# Tuning an antibody against a DUF3253 protein

The surface this antibody covers is a patch of helices and an adjoining loop, where hydrophobic side chains lie among charged ones. It belongs to a DUF3253 domain-containing protein from Hyphomicrobiales. All structures and binding outcomes here are computed estimates, and none has been measured.

Target sequence: MSNPPKLADVILDLCREAGPEKTLDPEQAARAFVAVDGRGSATAWQTYLPPVRDNVVRLALEGKLVIYRKGVPVEDPATFKGVYRFGLPASG

Starting antibody Fv: VH: EVQLVQSGAEVKKPGSSVKVSCKASGGSFSESDLSWVRQAPGQGLEWMGVIAPKFDAADYAQKFQGRVTITADESTSTAYMELSSLRSEDTAVYYCARSMYIDSSVVLAYWGQGTLVTVSS VL: NFMLTQPHSVSESPGKTVTISCTRSSGSIRVDGVQWYQQRPGSAPTTVIYRDDKRPSGVPDRFSGSIDSSSNSASLTISGLKTEDEADYYCQSFSLLKLEDVFGGGTKLTVL

Structure prediction before any mutation:
């Protein structure tokens, strides 16, 4: 029996669907999660922005994705501030 | 028993609009989403959009953005799909389907009988 | 956005087994789940498999579904083929990127 998808899994699968050449914003991840988690309120996606950030940071620290600010990879995922995007690491 | 009954076939001229209805019975109308899917003659299934009646919120396939409007009326348990600026390639059978969240998947679990819309001069 | 690719047609004799493939072009096929719909001529689709391998009530156990992660594909397998199985079959998944249901191109099954 399959378990419900977790937010981290949705974030990674969203990145894989986009491919290594594209980045995503936190709204895309929040909306994707609401869509698969029982199609909750269309306006509820904003409440998931903090846990999206937490999961993106954790996944970046694990090396599974890269956080970008203004097109440049963030040196320290744990301490950056402001608007961000994220995506798969480059091949290699 | 869930049933979806759609309005009858229509013949339309290019440039006009069509509004297809989908009446739901046998379950709570607002507890699940209603999707619209079309099928041109001899072609496959094409998703058009969805409405969540509980939130009066609709999302549309990028292809139909700006031409399609999906609405719902809870008092009559009826959803509507309106497609504007019709072209001959919009000739298709239009289905409504009940989207249900089952075992962590979105499933088009119940389908209406389909509504043929023919667009011709 | 990703595509779901199915063979255009398959055929097999009554009593035999057929497998219909559904290959996803990008993103993992496992997380979004895969549904399979049967559409007999002149009829609306009906669900034969949901969430990769589950059968709705009333669907015979000769219908089965599976996922192969290495090829990023799903399969619908129909054993003990009957003439009433002659239909079009569609796989479907959900795009996280576009927030849309995506259908495969469909497969016509002929039972000869």

HC and LC mark the antibody's heavy and light chains, numbered sequentially rather than by an antibody convention. Each variant is built on and compared with the template, the best design so far.

## LC L96R

LC L96, in CDR-L3, nestles against target V10, D13, L14 and A32 and makes a backbone hydrogen bond with E17. What happens with arginine here?

Result: The modelled interaction gets much weaker. No reliable pose emerges. Although target D13 offers an opposite charge, the mostly hydrophobic surroundings probably suit arginine poorly.

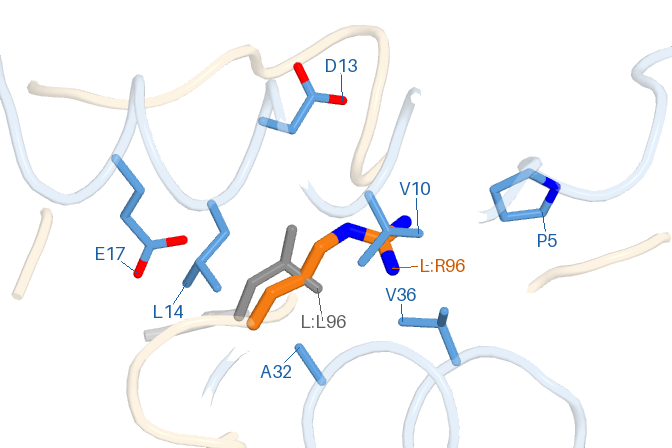
LC L96R on the template's pose near target V10, D13, L14 and A32, with the old side chain gray, the new one orange and target residues blue. In every panel, a dashed line is a polar contact in that particular model; the text counts only contacts that most of the models share.

## LC S95W

Next door, LC S95 hydrogen-bonds to target E17. How does tryptophan compare?

Result: This is a predicted loss. The antibody's placement becomes uncertain, but a bulky ring seems unlikely to reproduce the small hydroxyl's bonding geometry.

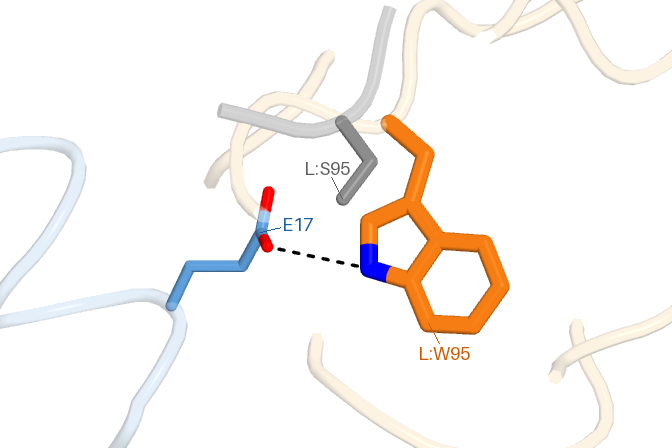
LC S95W beside target E17.

## LC L97K

LC L97, also in CDR-L3, rests on target L14, E17 and A18, with a backbone hydrogen bond to E17. Does lysine suit this spot?

Result: The mutation is expected to reduce affinity sharply. The pose is unresolved. Possibly any attraction to target E17 cannot repay the loss of leucine's hydrophobic packing.

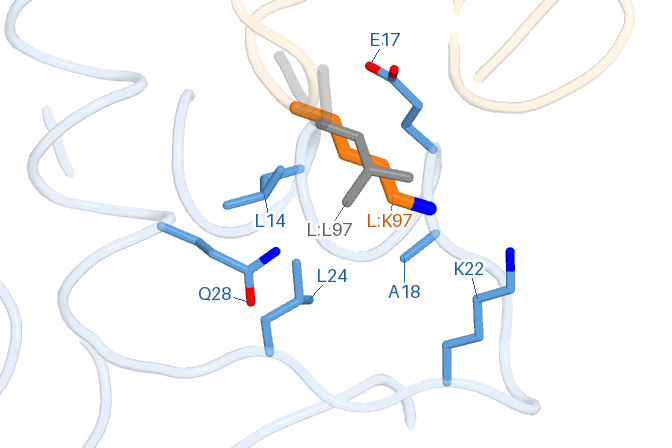
LC L97K on the template's pose, near target L14, E17 and A18.

## HC I102G

HC I102 lies in CDR-H3 and has no consistent contact with the target. What follows when glycine removes its side chain?

Result: The modelled interaction gets much stronger, and this variant becomes the template. Glycine makes no steady contact either, but the antibody shifts and LC V31 gains packing against target V10. The effect appears indirect: less bulk or more backbone freedom may let the loops settle differently.

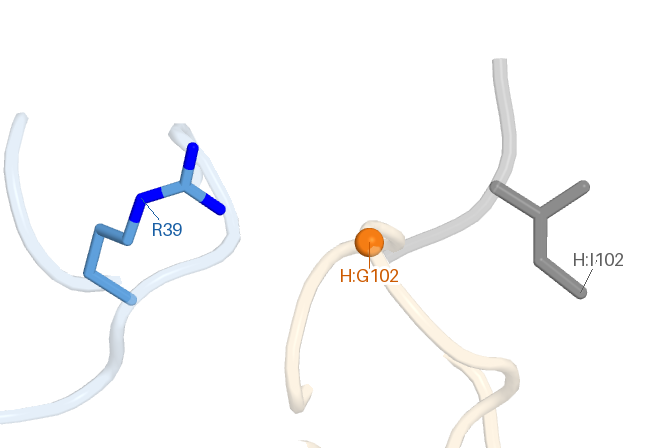
HC I102G near target R39, with the earlier antibody laid onto the new pose.

## LC R51F

In this template, LC R51 of CDR-L2 hydrogen-bonds to the backbone of target S2. What does phenylalanine do in its place?

Result: Affinity is expected to fall. The ring only grazes target S2, and LC V31 loses its packing on target V10. Phenylalanine's side chain cannot donate the hydrogen bond, which likely contributes.

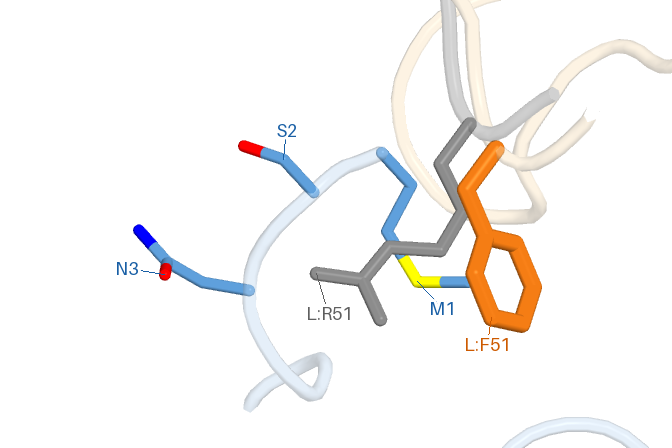
LC R51F beside target M1, S2 and N3.

## LC G33T

LC G33, in CDR-L1, just brushes target M1. How does adding threonine's small, branched side chain affect things?

Result: The predicted loss is large. Threonine still only brushes target M1, so the contacts do not explain it. The loop may depend on glycine's small size or flexibility.

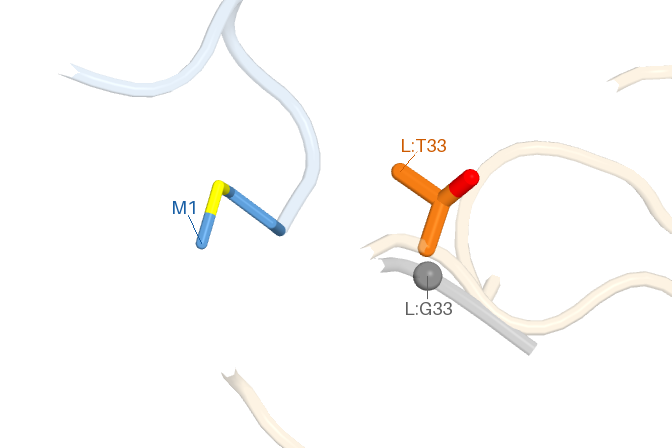
LC G33T beside target M1.

## LC G27E

LC G27, also in CDR-L1, lightly touches target D13, R16 and E17. How does glutamate fare among these charges?

Result: A much weaker modelled interaction follows. Glutamate packs against target R16 and E17, and the pose moves. HC F55 trades target S41 for A42, HC D59 gains a salt bridge with target R31, and LC V31 reaches target P5. However, target E17 loses its packing with LC F2 and its hydrogen bond with LC S95. Repulsion from the acidic residues may drive this rearrangement.

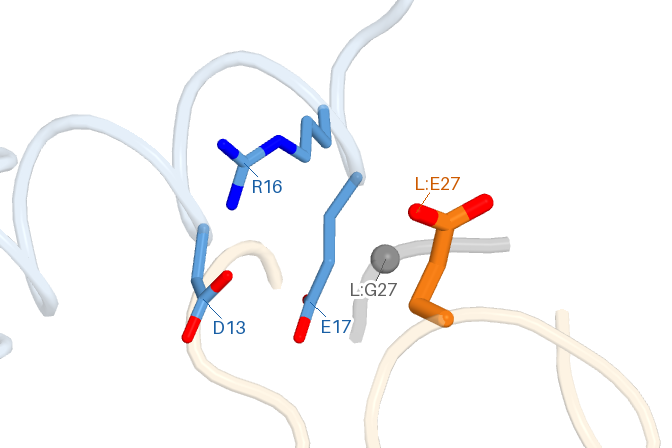
LC G27E among target D13, R16 and E17.

## LC L97N

Asparagine is close to leucine in size, but polar. Can it serve where LC L97 meets target L14, E17 and A18?

Result: Expected affinity drops steeply. No dependable pose is found, though an amide is plausibly a poor partner for the target's leucine and alanine.

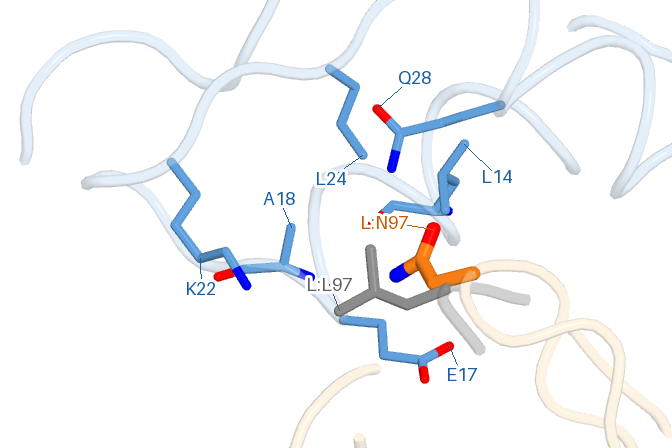
LC L97N on the template's pose, near target L14, E17 and A18.

## LC L97S

Serine is smaller and carries a hydroxyl. What if it replaces LC L97 against target L14, E17 and A18?

Result: This is another large predicted loss, with the pose left in doubt. As with lysine and asparagine, the missing hydrophobic packing is the likely cause.

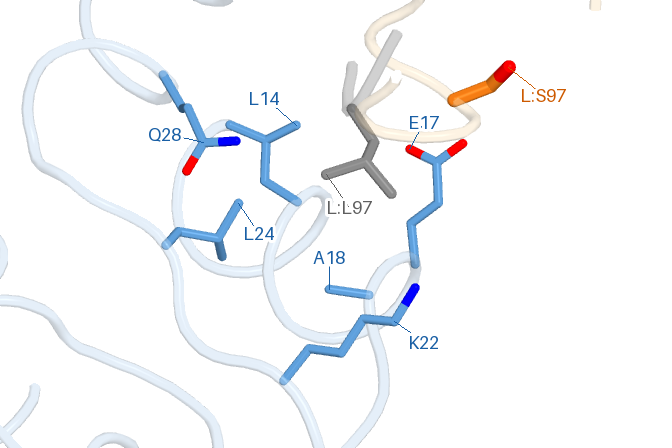
LC L97S near target L14, E17 and A18.

## LC R30F

LC R30, in CDR-L1, makes only glancing contact with target M1. What comes of exchanging its charge for an aromatic ring?

Result: The modelled interaction weakens greatly, and the antibody cannot be placed with confidence. So faint an original contact does not account for the drop.

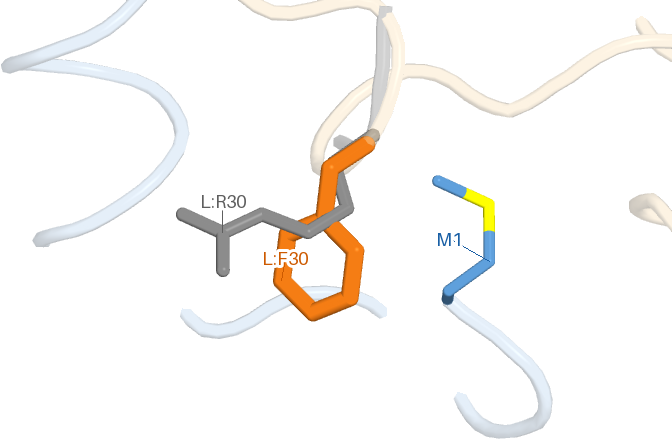
LC R30F on the template's pose, beside target M1.

## LC G33P

Proline restricts the backbone, whereas glycine frees it. How does it behave at LC G33, on the fringe of target M1?

Result: It is expected to reduce affinity greatly. No clear pose forms. Together with threonine, this suggests that CDR-L1 needs the space or backbone angles glycine allows.

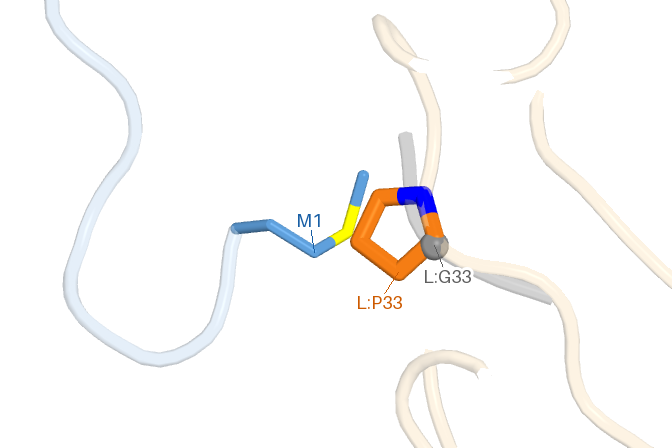
LC G33P on the template's pose, beside target M1.

## LC G33L

Leucine offers a longer hydrophobic reach from LC G33, which scarcely meets target M1. What does that change?

Result: The outcome is a large predicted loss. Leucine finds no lasting contact, the pose shifts, and LC V31 stops packing against target V10 and D13. Any of these side chains may disturb a loop shaped around glycine.

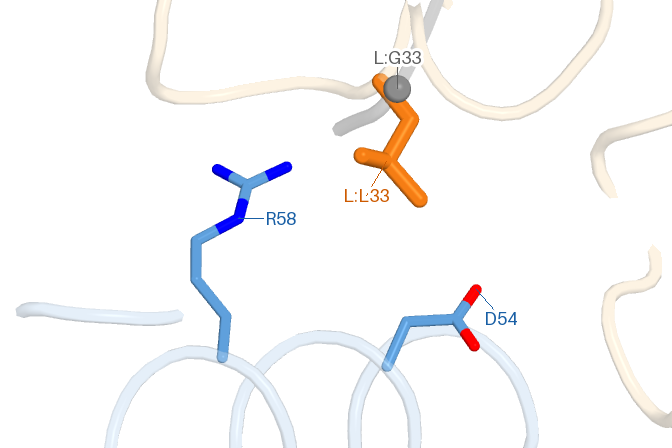
LC G33L with target D54 and R58, the earlier antibody laid onto the new pose.

## LC L96Y

LC L96 sits among target V10, D13, L14 and A32. How does the larger, aromatic tyrosine fit there?

Result: Predicted affinity falls sharply. Tyrosine keeps those contacts and the backbone hydrogen bond with target E17, and adds V36, but LC V31 loses target V10. Given the arginine result, this site probably prefers leucine's size and nonpolar shape to extra reach.

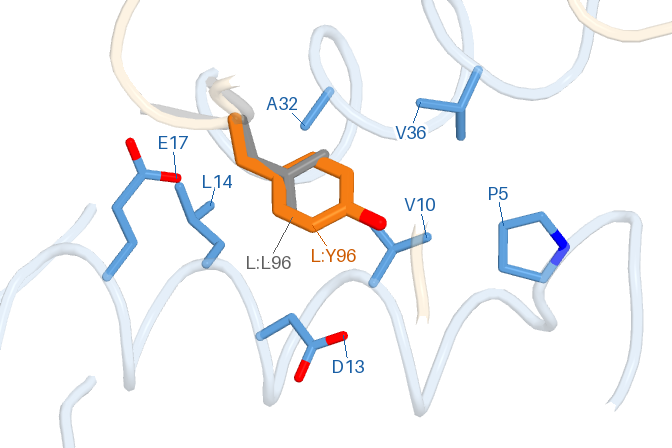
LC L96Y among target V10, D13, L14, A32 and V36.

## LC F94V

LC F94, in CDR-L3, lies against target A35 and V36. What happens with valine, also hydrophobic but smaller?

Result: The modelled interaction gets weaker. Valine only skims target V36, and LC L96 loses its packing on target V10. Valine seems too short to cover the surface the ring does.

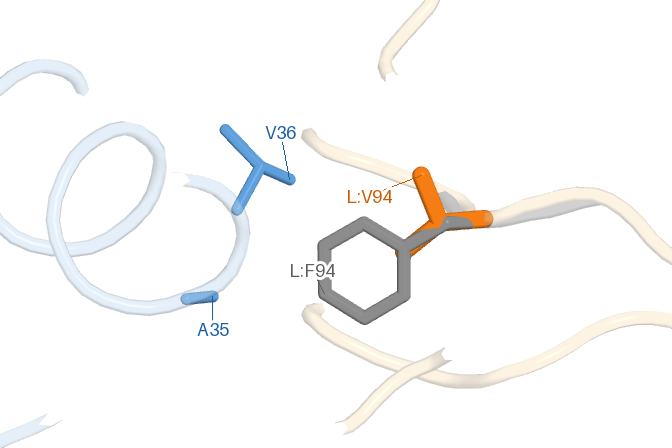
LC F94V beside target A35 and V36.

## HC D33V

HC D33, in CDR-H1, forms a salt bridge with target R39 in the starting design, but now only grazes R39 and G40. How does valine compare?

Result: The change brings a predicted loss. Valine has no stable contact, and while HC F55 gains target A42, LC V31 loses target V10. A polar residue may better suit the edge of this target loop.

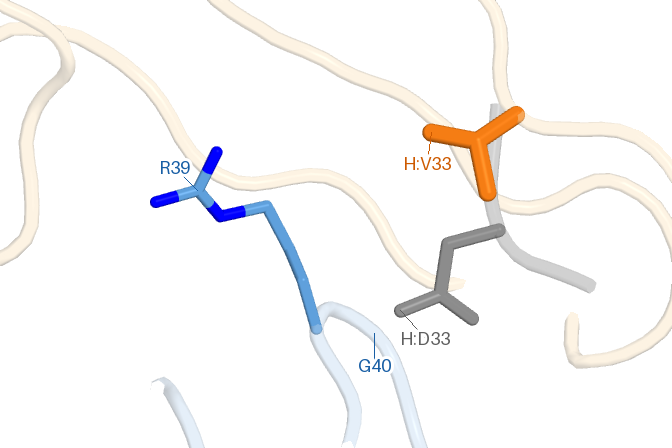
HC D33V near target R39 and G40.

## LC L97H

Histidine offers a ring that can both pack and hydrogen-bond. How does it do where LC L97 contacts target L14, E17 and A18?

Result: The modelled interaction is far weaker, with no trustworthy pose. Every replacement tried here is more polar than leucine, which points to a need for hydrophobic packing.

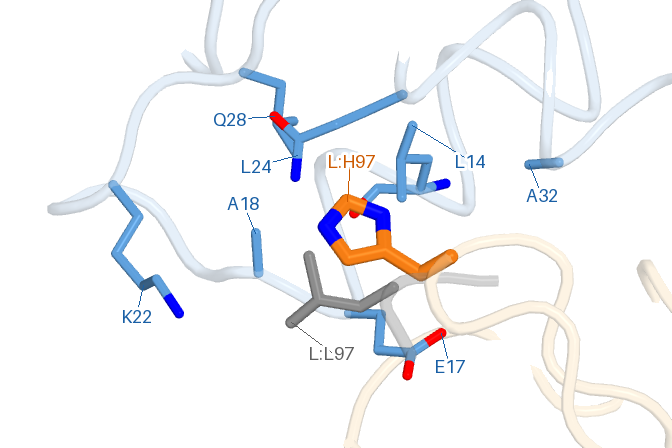
LC L97H on the template's pose, near target L14, E17 and A18.

## HC S105R

HC S105, in CDR-H3, only just reaches target A35. What does a long, charged arginine do here?

Result: It is expected to enhance affinity, and this variant becomes the template. Arginine packs against target A35, HC D33 gains a hydrogen bond to target S41, and HC F55 gains packing on target A42. No new salt bridge appears, so reach may matter more than charge.

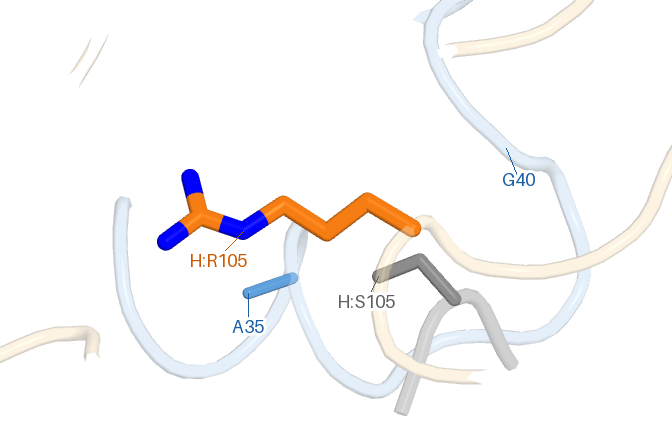
HC S105R near target A35 and G40.

## HC K54L

HC K54, in CDR-H2, has no regular partner on the target. Does leucine make a difference?

Result: Predicted affinity is essentially unchanged, so the template keeps lysine. Leucine merely brushes target S41 and A42, probably too lightly to matter.

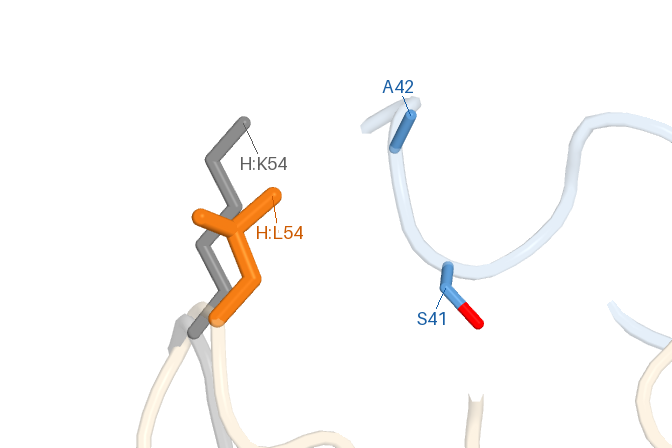
HC K54L near target S41 and A42.

## The final design

The best design overall is HC I102G/S105R, a large predicted gain over the start, with a confidently modelled interface.

Final sequence: VH: EVQLVQSGAEVKKPGSSVKVSCKASGGSFSESDLSWVRQAPGQGLEWMGVIAPKFDAADYAQKFQGRVTITADESTSTAYMELSSLRSEDTAVYYCARSMYGDSRVVLAYWGQGTLVTVSS VL: NFMLTQPHSVSESPGKTVTISCTRSSGSIRVDGVQWYQQRPGSAPTTVIYRDDKRPSGVPDRFSGSIDSSSNSASLTISGLKTEDEADYYCQSFSLLKLEDVFGGGTKLTVL

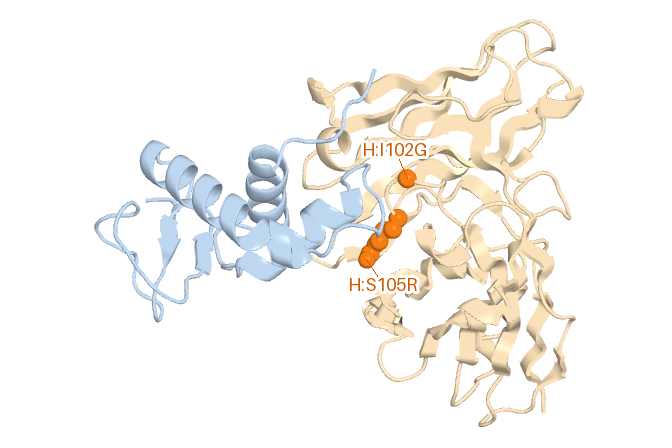
The final complex, with the target pale blue, the antibody pale orange and the HC I102G/S105R positions as orange spheres.

## What this target wants from a binder

The predictions favor a hydrophobic core supplied by CDR-L3. That means leucine at LC 96 against target V10, D13, L14 and A32, leucine at LC 97 against target L14, E17 and A18, and phenylalanine at LC 94 over target A35 and V36. They also favor preserving the network around target E17: a hydrogen bond from LC S95, backbone hydrogen bonds with LC L96 and L97, a salt bridge with LC R24 and packing from LC F2.

Around that core, the models prefer glycine at HC 102 and LC 33, apparently for loop shape, and a long side chain at HC 105 that reaches target A35. Polar residues suit the margins, with HC D33 bonding to target S41 and LC D52 and D53 meeting the target's N-terminus. Packing of LC V31 on target V10 is worth watching, since it appears with the large predicted gain and vanishes in several losses.

The predictions argue against polar replacements at LC 97, bulkier residues at LC 95 or 96, a smaller one at LC 94, and an acid at LC 27 beside the target's own acids. They also discourage hydrophobic swaps at LC R30, LC R51 and HC D33, even where the existing contact looks slight.